The target is subunit B of the Na(+)-translocating NADH-quinone reductase. Its binding site combines strands, a neighbouring helix and the C-terminal stretch of the chain shown, and the binder is a nanobody (VHH).

Target sequence: MDIKELKHFVQEKDNFEIRVISHAGSRLYRVDVEDVEGQHHPLTRGGKPMLFRALDDVYAELKRAGVHRAYLVQWVAHDEAIGREPNYQSPLTSRMPLVF

Starting binder: QWQLVESGGGLVQAGGSLRLSCTASGFIFSLLVMGWYRQTAGNEREWVAAIQNNGRTNYADSVKGRFTISRDNAKNTVYLQMNSLKPEDTAVYYCAAFPTRPQPGDPFRWYWGQGTPVTVSS

This is the structural model for those sequences.
């Protein structure tokens, strides 16, 4: 979903989760939105996932949609070491609630 | 290279206070999000508090009003002031750090301290 869709979504819904995902290999952040049906949607611009170098840039973008809370999630180092992609539903991923 | 070292844990009576410290080395400390977690035997680590690089704080509901997280960038140290302690606060407390942006040579991941045990007796 793009930032306009996210803004509309958060105004209409109250049972969703926003995750800021750090990835050690690329050294970038991306944003994932879990909707009320449990489906995952990357934050996009022009149909492409948005990638951020700094956490403050993520906050600035999310604030444009009226988002002031998210979970910071690390792509699990164990899964990366064995070549697996992150599993957002896995308990192996540590997370930190952030308010901004 | 990059290390977090906790201190200040111990035995305290219910209603008492402790201050935990976590000193970071090898980091550009002013760029870190810092946090405290705790863990009891047989359970997952539980988030307690976070402090961002800009000083903004956030707390778990179970500790809000009793615990205060703070940072001293000149000493590369984050603190957790724990007041009005309860037996359910008994746990091993872990410091965590996360870079807000990549730095040269930084593996760009979460860092954990070794833990400092806290026991609150009834």
């Amino acid at each position: 979903m793009d930032i306009k869709e996210l803004k509309h979504f958060v105004q209409e819904k109250d049972n969703f989760e926003i995750r800021v995902i750090s990835h050690a290999g690329s050294r970038l952040y991306r944003v994932d939105v879990e909707d009320v049906e449990g489906q995952h949607h990357p934050l996009t611009r022009g149909g492409k996932p948005m990638l951020f170098r700094a956490l403050d840039d993520v906050y600035a973008e999310l604030k444009r949609a009226g988002v002031h809370r998210a979970y910071l999630v690390q792509w699990v180092a164990h899964d990366e070491a064995i070549g697996r992609e992150p599993n957002y539903q896995s308990p192996l991923t540590s997370r930190m609630p952030l308010v901004f | 290279q990059w290390q977090l070292v906790e201190s200040g844990g111990g035995l305290v009576q219910a209603g008492g206070s402790l201050r935990l410290s976590c000193t970071a080395s090898g980091f550009i400390f002013s760029l870190l999000v810092m946090g405290w977690y705790r863990q009891t035997a047989g359970n997952e680590r539980e988030w307690v508090a976070a402090i961002q690089n800009n000083g903004r704080t956030n707390y778990a509901d179970s500790v809000k009003g009793r615990f205060t997280i703070s940072r001293d960038n000149a000493k590369n140290t984050v603190y957790l002031q724990m007041n009005s302690l309860k037996p359910e606060d008994t746990a091993v407390y872990y410091c965590a750090a996360f870079p807000t942006r990549p730095q040269p040579g930084d593996p760009f991941r979460w860092y954990w301290g070794q833990g400092t045990p806290v026991t609150v007796s009834s």

None of these binders has been made or tested, so all structures and binding effects are predictions. Numbering is sequential along each chain and follows no antibody scheme. Each trial is compared with the parent sequence, the best design up to that point.

Trial 1 puts phenylalanine in place of Val33, threonine in place of Pro99, tyrosine in place of Thr100 and glutamine in place of Pro102. Val33, in CDR1, rests on target Met96. In CDR3, the backbones of Pro99 and Thr100 hydrogen-bond to target Tyr29, Thr100 also holds target Leu55, and Pro102 meets target Arg27. Computed binding goes down sharply, and no reliable complex emerges. Added bulk or the loss of two loop-stiffening prolines could be responsible.

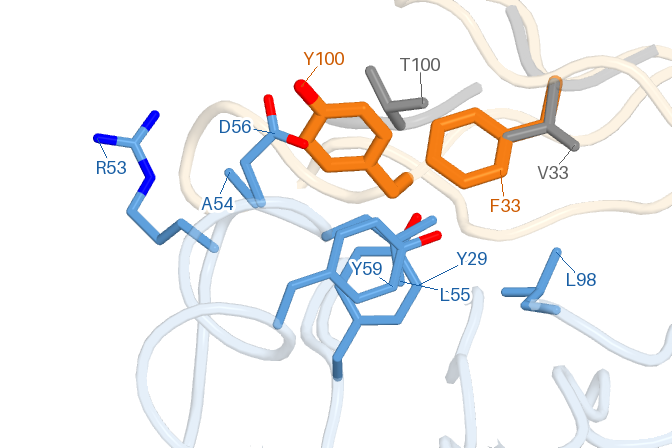
Tyrosine in place of Thr100 and phenylalanine in place of Val33, with old side chains gray, new ones orange and target residues, including Tyr29 and Leu55, blue. Each close-up shows one of several predicted models, with close polar atoms joined by dashes; only those that persist from model to model count as bonds in the text.

Trial 2 has phenylalanine in place of Gln52, leucine in place of Asn58, glutamine in place of Phe98 and tryptophan in place of Phe108. In CDR2, Gln52 hydrogen-bonds to target Tyr59 and Val99, and Asn58 touches that valine. Both original phenylalanines lie against target Tyr29 and its surroundings. The variant is predicted to bind much worse. It cannot be placed with confidence, and no single replacement can be blamed.

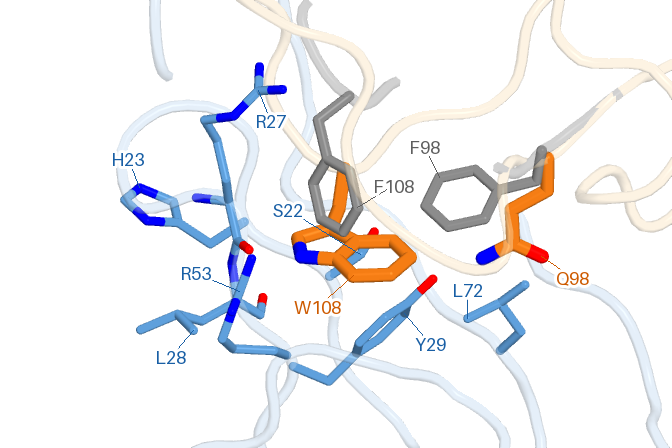
Tryptophan in place of Phe108 and glutamine in place of Phe98, near target Ser22, Arg27 and Tyr29.

Trial 3 tests arginine in place of Phe98, whose ring covers target Ser22, Tyr29 and Leu72. Computed binding falls steeply. There is no dependable structure, but burying a charge against this largely nonpolar strand surface is probably costly.

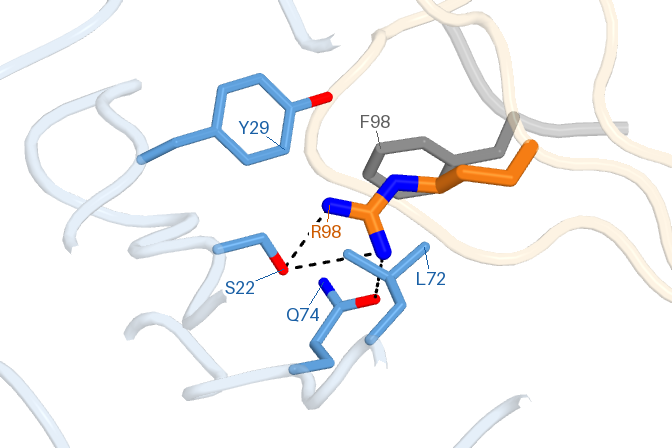
Arginine in place of Phe98, beside target Ser22, Tyr29 and Leu72.

Trial 4 combines asparagine in place of Arg101, leucine in place of Gln103, threonine in place of Asp106 and tyrosine in place of Trp110. Arg101 touches target Ala54, the backbones of Gln103 and Asp106 bond to target Arg27, and Trp110 spans target Leu72, Gln74 and Ser94 through Met96. Predicted binding is far worse, with no credible docking. Disturbing the broad tryptophan contact is one possible cause among several.

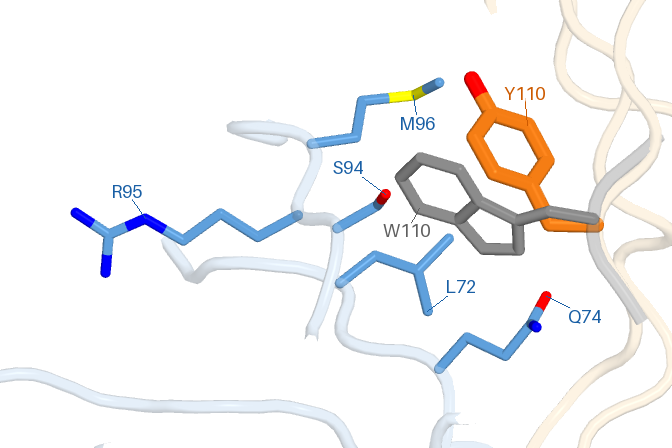
Tyrosine in place of Trp110, among target Leu72, Gln74 and Met96.

Trial 5 uses methionine in place of Arg56, phenylalanine in place of Thr100, tyrosine in place of Arg101 and alanine in place of Gln103. Arg56 lies on target Val99 and Phe100, while the other three meet target Leu55, Ala54 and Arg27, respectively. This design is predicted to bind worse. Its geometry is uncertain, though two adjacent rings may fit poorly at the start of the target helix.

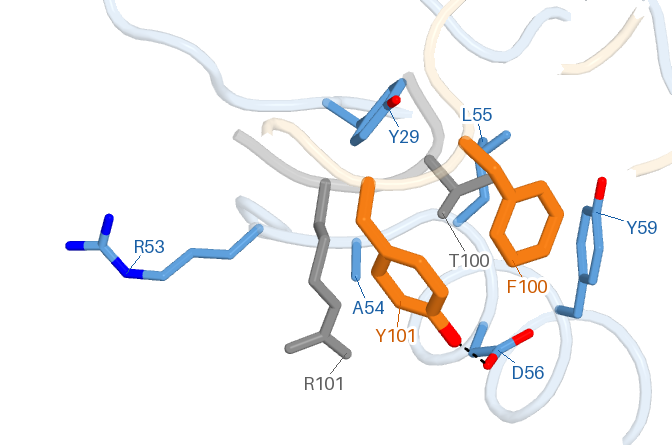
Phenylalanine in place of Thr100 and tyrosine in place of Arg101, near target Ala54 and Leu55.

Trial 6 brings arginine in place of Phe98, isoleucine in place of Thr100, tyrosine in place of Arg101 and lysine in place of Arg109. The first three positions cover the target around Tyr29, Leu55 and Ala54, whereas Arg109 only grazes target Gln74. Computed binding goes far down, leaving no trustworthy complex. Given trial 3, the new arginine could be enough to explain this.

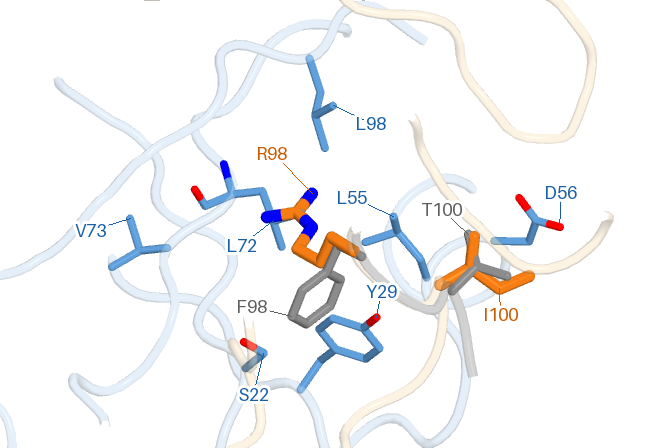
Arginine in place of Phe98 and isoleucine in place of Thr100, with target Tyr29, Leu55 and Leu72.

Trial 7 tests methionine in place of Phe98, again removing the ring from target Ser22, Tyr29 and Leu72. The variant is predicted to bind better and becomes the parent sequence. Met98 lies against target Leu72 and Met96. Nearby, binder Tyr37 gains contact with target Met96, while binder Trp110 exchanges that partner for target Val73. A flexible side chain that remains hydrophobic probably lets this cluster settle more comfortably.

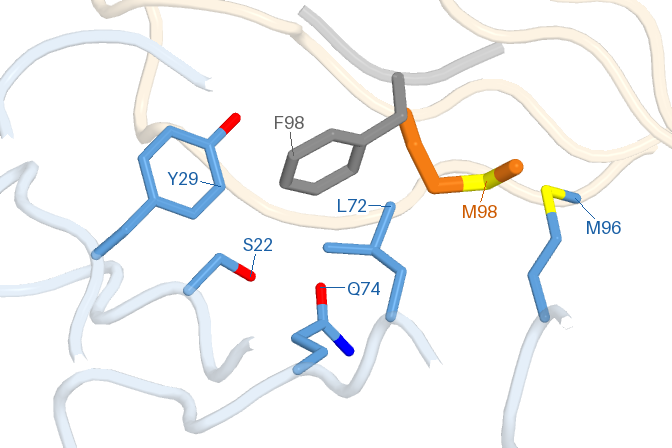
Methionine in place of Phe98, with target Tyr29, Leu72 and Met96.

Trial 8 carries asparagine in place of Val33, valine in place of Thr100, histidine in place of Arg109 and phenylalanine in place of Trp110. Val33 and Arg109 make only glancing contacts, but Thr100 holds target Tyr29 and Leu55, and Trp110 covers target Leu72 through Gln74 and Arg95. A large drop in computed binding follows. Without a reliable structure, the contacts cannot say which replacement matters.

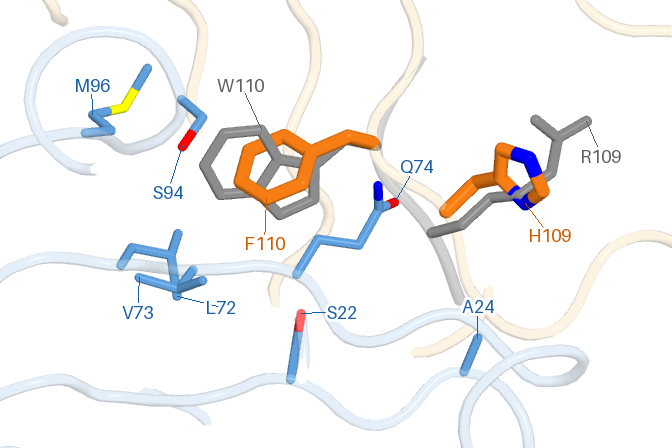
Phenylalanine in place of Trp110 and histidine in place of Arg109, near target Leu72 and Gln74.

Trial 9 puts leucine in place of Phe108, which sits on target Ser22, Arg27, Leu28 and Tyr29. Computed binding goes down. Leucine keeps these partners except Leu28, and binder Asp106 loses its backbone hydrogen bond to target Arg27. In this parent sequence, the smaller side chain seems to fill the space less well.

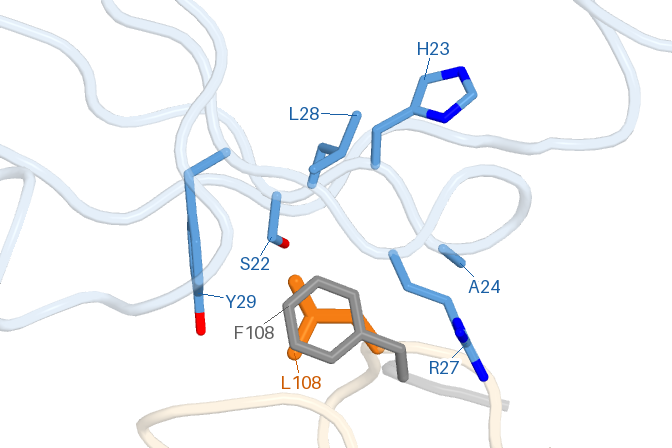
Leucine in place of Phe108, beside target Ser22, Arg27, Leu28 and Tyr29.

Trial 10 tests tyrosine in place of Ala50, whose methyl group touches target Met96. The design is predicted to bind far worse and finds no convincing position on the target. There is probably too little room here for a ring.

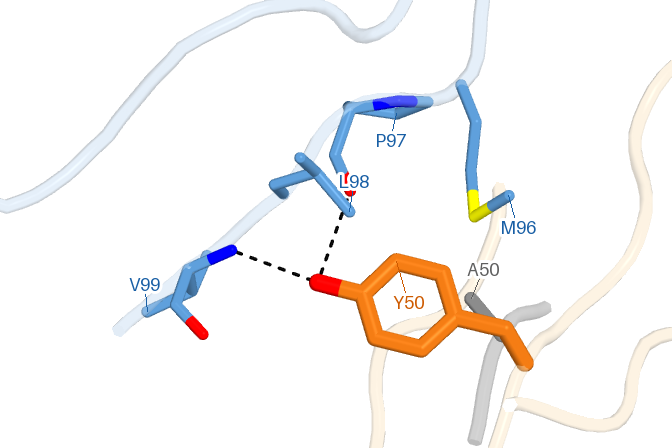
Tyrosine in place of Ala50, alongside target Met96 through Val99.

Trial 11 has aspartate in place of Asn58, which in this parent sequence hydrogen-bonds to the backbone of target Pro97 and touches target Val99. Computed binding drops greatly. Aspartate keeps the valine contact and forms a salt bridge with target Arg69, but loses the backbone bond. An amide can donate a hydrogen bond to a carbonyl and a carboxylate cannot, and the new charge pair apparently fails to compensate.

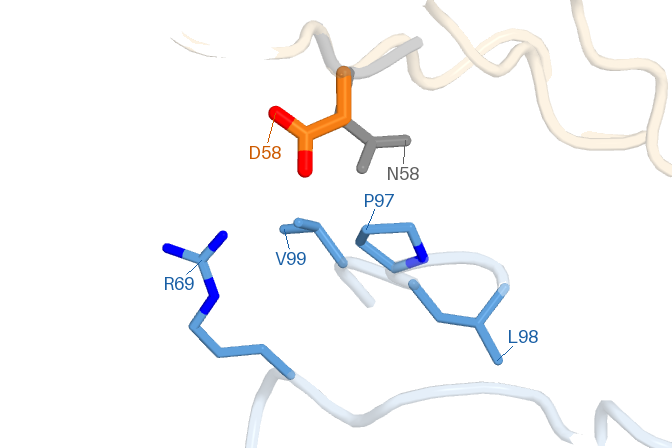
Aspartate in place of Asn58, with target Arg69, Pro97 and Val99.

Trial 12 combines isoleucine in place of Gln52, aspartate in place of Pro102, leucine in place of Phe108 and phenylalanine in place of Trp110. Gln52 meets target Tyr59, Leu98 and Val99, Pro102 and Phe108 share target Arg27, and Trp110 lies along target Leu72 through Gln74. Computed binding goes up, and all four replacements pass into the parent sequence.

Ile52 now nestles among target Tyr59, Leu98 and Phe100, and Asp102 forms a salt bridge with target Arg27. Leu108 reaches target Leu28 and bonds through its backbone to target Ser22, while Phe110 extends to target Thr93, Ser94 and Met96. Binder Asn53 also gains a hydrogen bond to target Asp56. Hydrophobic fit and charge pairing plausibly both help, but the credit cannot be divided. Leu108 was unfavorable alone, so its cost is either outweighed or removed by its companions.

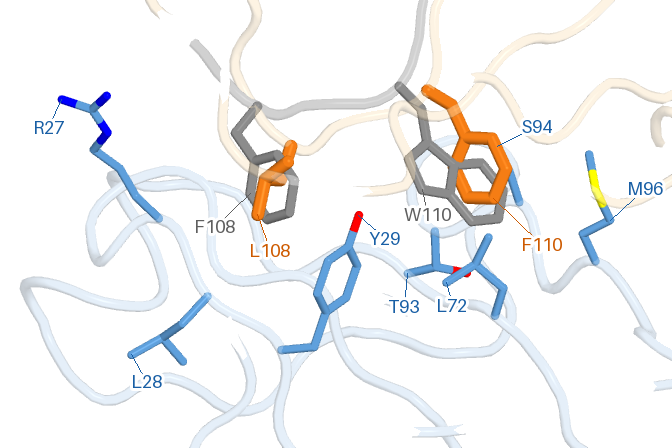
Phenylalanine in place of Trp110 and leucine in place of Phe108, with target Arg27, Tyr29, Leu72 and Met96.

Trial 13 uses methionine in place of Arg56, valine in place of Asn58 and isoleucine in place of both Thr100 and Arg101. The first two original residues bond to the target backbone at Phe100 and Pro97, and the others touch target Leu55 and Ala54. The prediction is much worse binding, with no well-defined complex. Losing polar side chains that satisfy the target backbone may contribute.

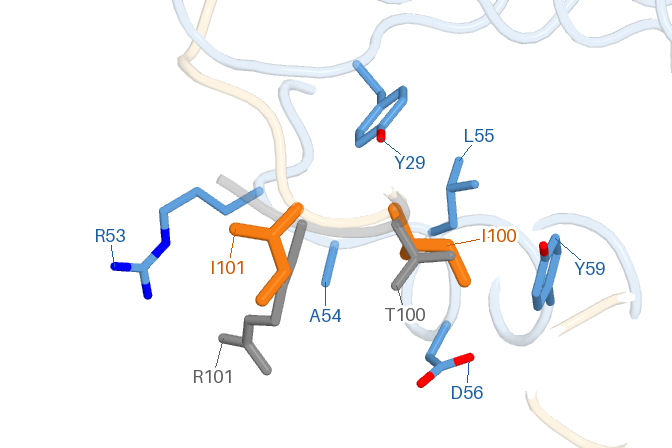
Isoleucine in place of both Thr100 and Arg101, near target Ala54 and Leu55.

Trial 14 puts tryptophan in place of Asn53, the hydrogen-bond partner of target Asp56. Computed binding goes down a long way. The ring contacts target Leu55, Asp56 and Tyr59, and binder Arg101 gains a salt bridge to that aspartate. However, the hydrogen bond disappears and binder Ile52 leaves target Tyr59. The bulky ring probably disrupts better interactions than it supplies.

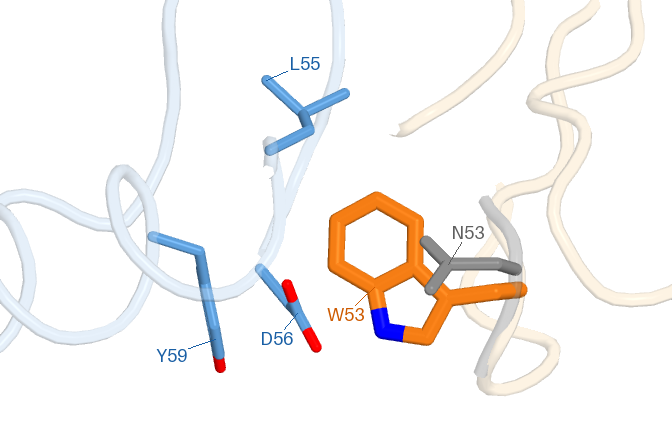
Tryptophan in place of Asn53, beside target Leu55, Asp56 and Tyr59.

Trial 15 has asparagine in place of Val33, glutamine in place of both Met98 and Pro104, and threonine in place of Arg109. Met98 rests on target Ser22 and Leu72, while the others merely brush the target. The variant is predicted to bind far worse, and its placement is unresolved. Glutamine is close to methionine in size, so added polarity in the hydrophobic cluster is a reasonable suspect.

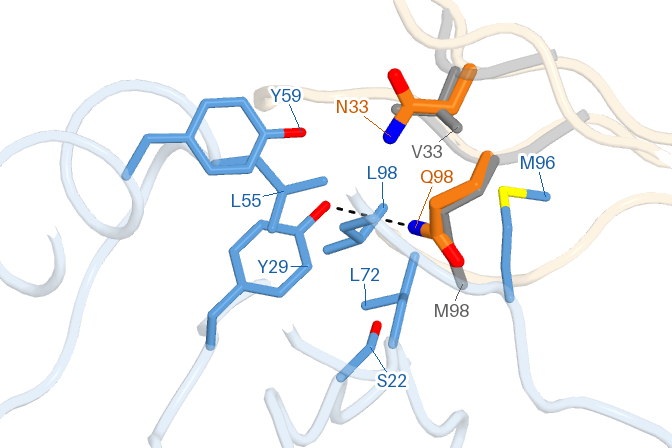
Glutamine in place of Met98 and asparagine in place of Val33, with target Ser22, Leu72 and Met96.

Trial 16 brings tryptophan in place of both Ile52 and Arg101, methionine in place of Arg56 and glutamine in place of Asp102. Ile52 and Arg56 share target Phe100, Arg101 touches target Ala54, and Asp102 pairs with target Arg27. Computed binding falls heavily. No reliable structure shows why, but crowding and removal of the salt bridge are both plausible.

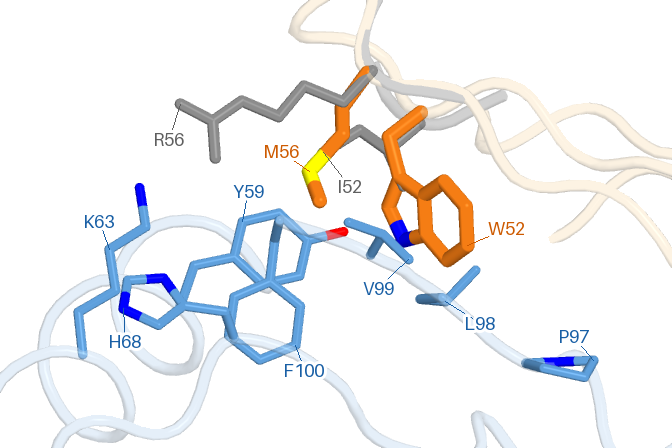
Tryptophan in place of Ile52 and methionine in place of Arg56, near target Tyr59, Lys63 and Phe100.

Trial 17 combines tryptophan in place of Ala50, leucine in place of Ile52, phenylalanine in place of Arg101 and methionine in place of Leu108. The original residues' target partners include Met96, Tyr59, Ala54 and Tyr29, respectively. Predicted binding is much worse, without a dependable complex. The ring at binder position 50 echoes trial 10 and may be sufficient cause.

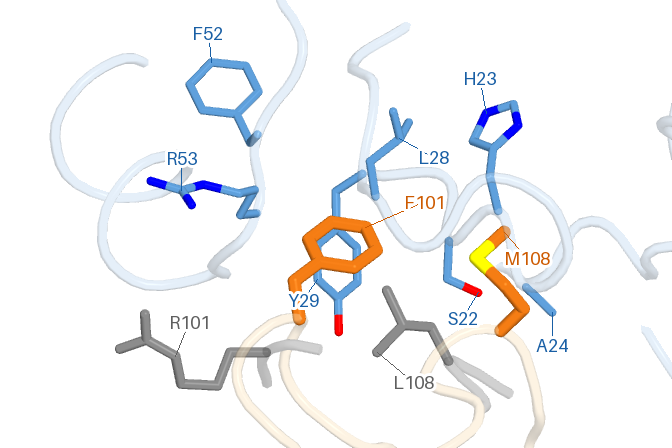
Phenylalanine in place of Arg101 and methionine in place of Leu108, with target Ser22, Tyr29 and Arg53.

The best design overall is that of trial 12, which is predicted to bind far better than the start. It carries Met98 from trial 7 together with Ile52, Asp102, Leu108 and Phe110.

Final binder: QWQLVESGGGLVQAGGSLRLSCTASGFIFSLLVMGWYRQTAGNEREWVAAIINNGRTNYADSVKGRFTISRDNAKNTVYLQMNSLKPEDTAVYYCAAMPTRDQPGDPLRFYWGQGTPVTVSS

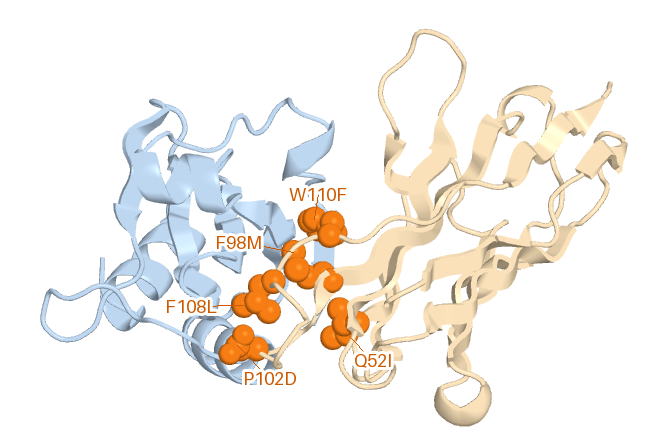
The whole final complex, with the target pale blue, the binder pale orange and side chains that differ from the start as orange spheres.

The predictions favor a binder with a closely fitted hydrophobic centre over target Leu72 and Met96. The clearest evidence is for flexible, nonpolar methionine at binder position 98 and a small residue at 50, with framework Tyr37 and Trp47 lying against the target's C-terminal stretch. Supported only as a group are isoleucine at 52 against target Tyr59, Leu98 and Phe100, aspartate at 102 opposite target Arg27, and leucine at 108 with phenylalanine at 110 along the strands.

Around this centre, the favored design keeps its hydrogen bonds: binder Asn53 to target Asp56, binder Asn58 to the backbone of target Pro97, and the backbones of binder Pro99 and Thr100 to target Tyr29 and Leu55. The predictions argue against arginine, and probably other polar residues, at binder position 98, large rings at 50 or 53, and aspartate at 58. Extra bulk or a new salt bridge is not expected to help when it displaces an interaction that already suits the target.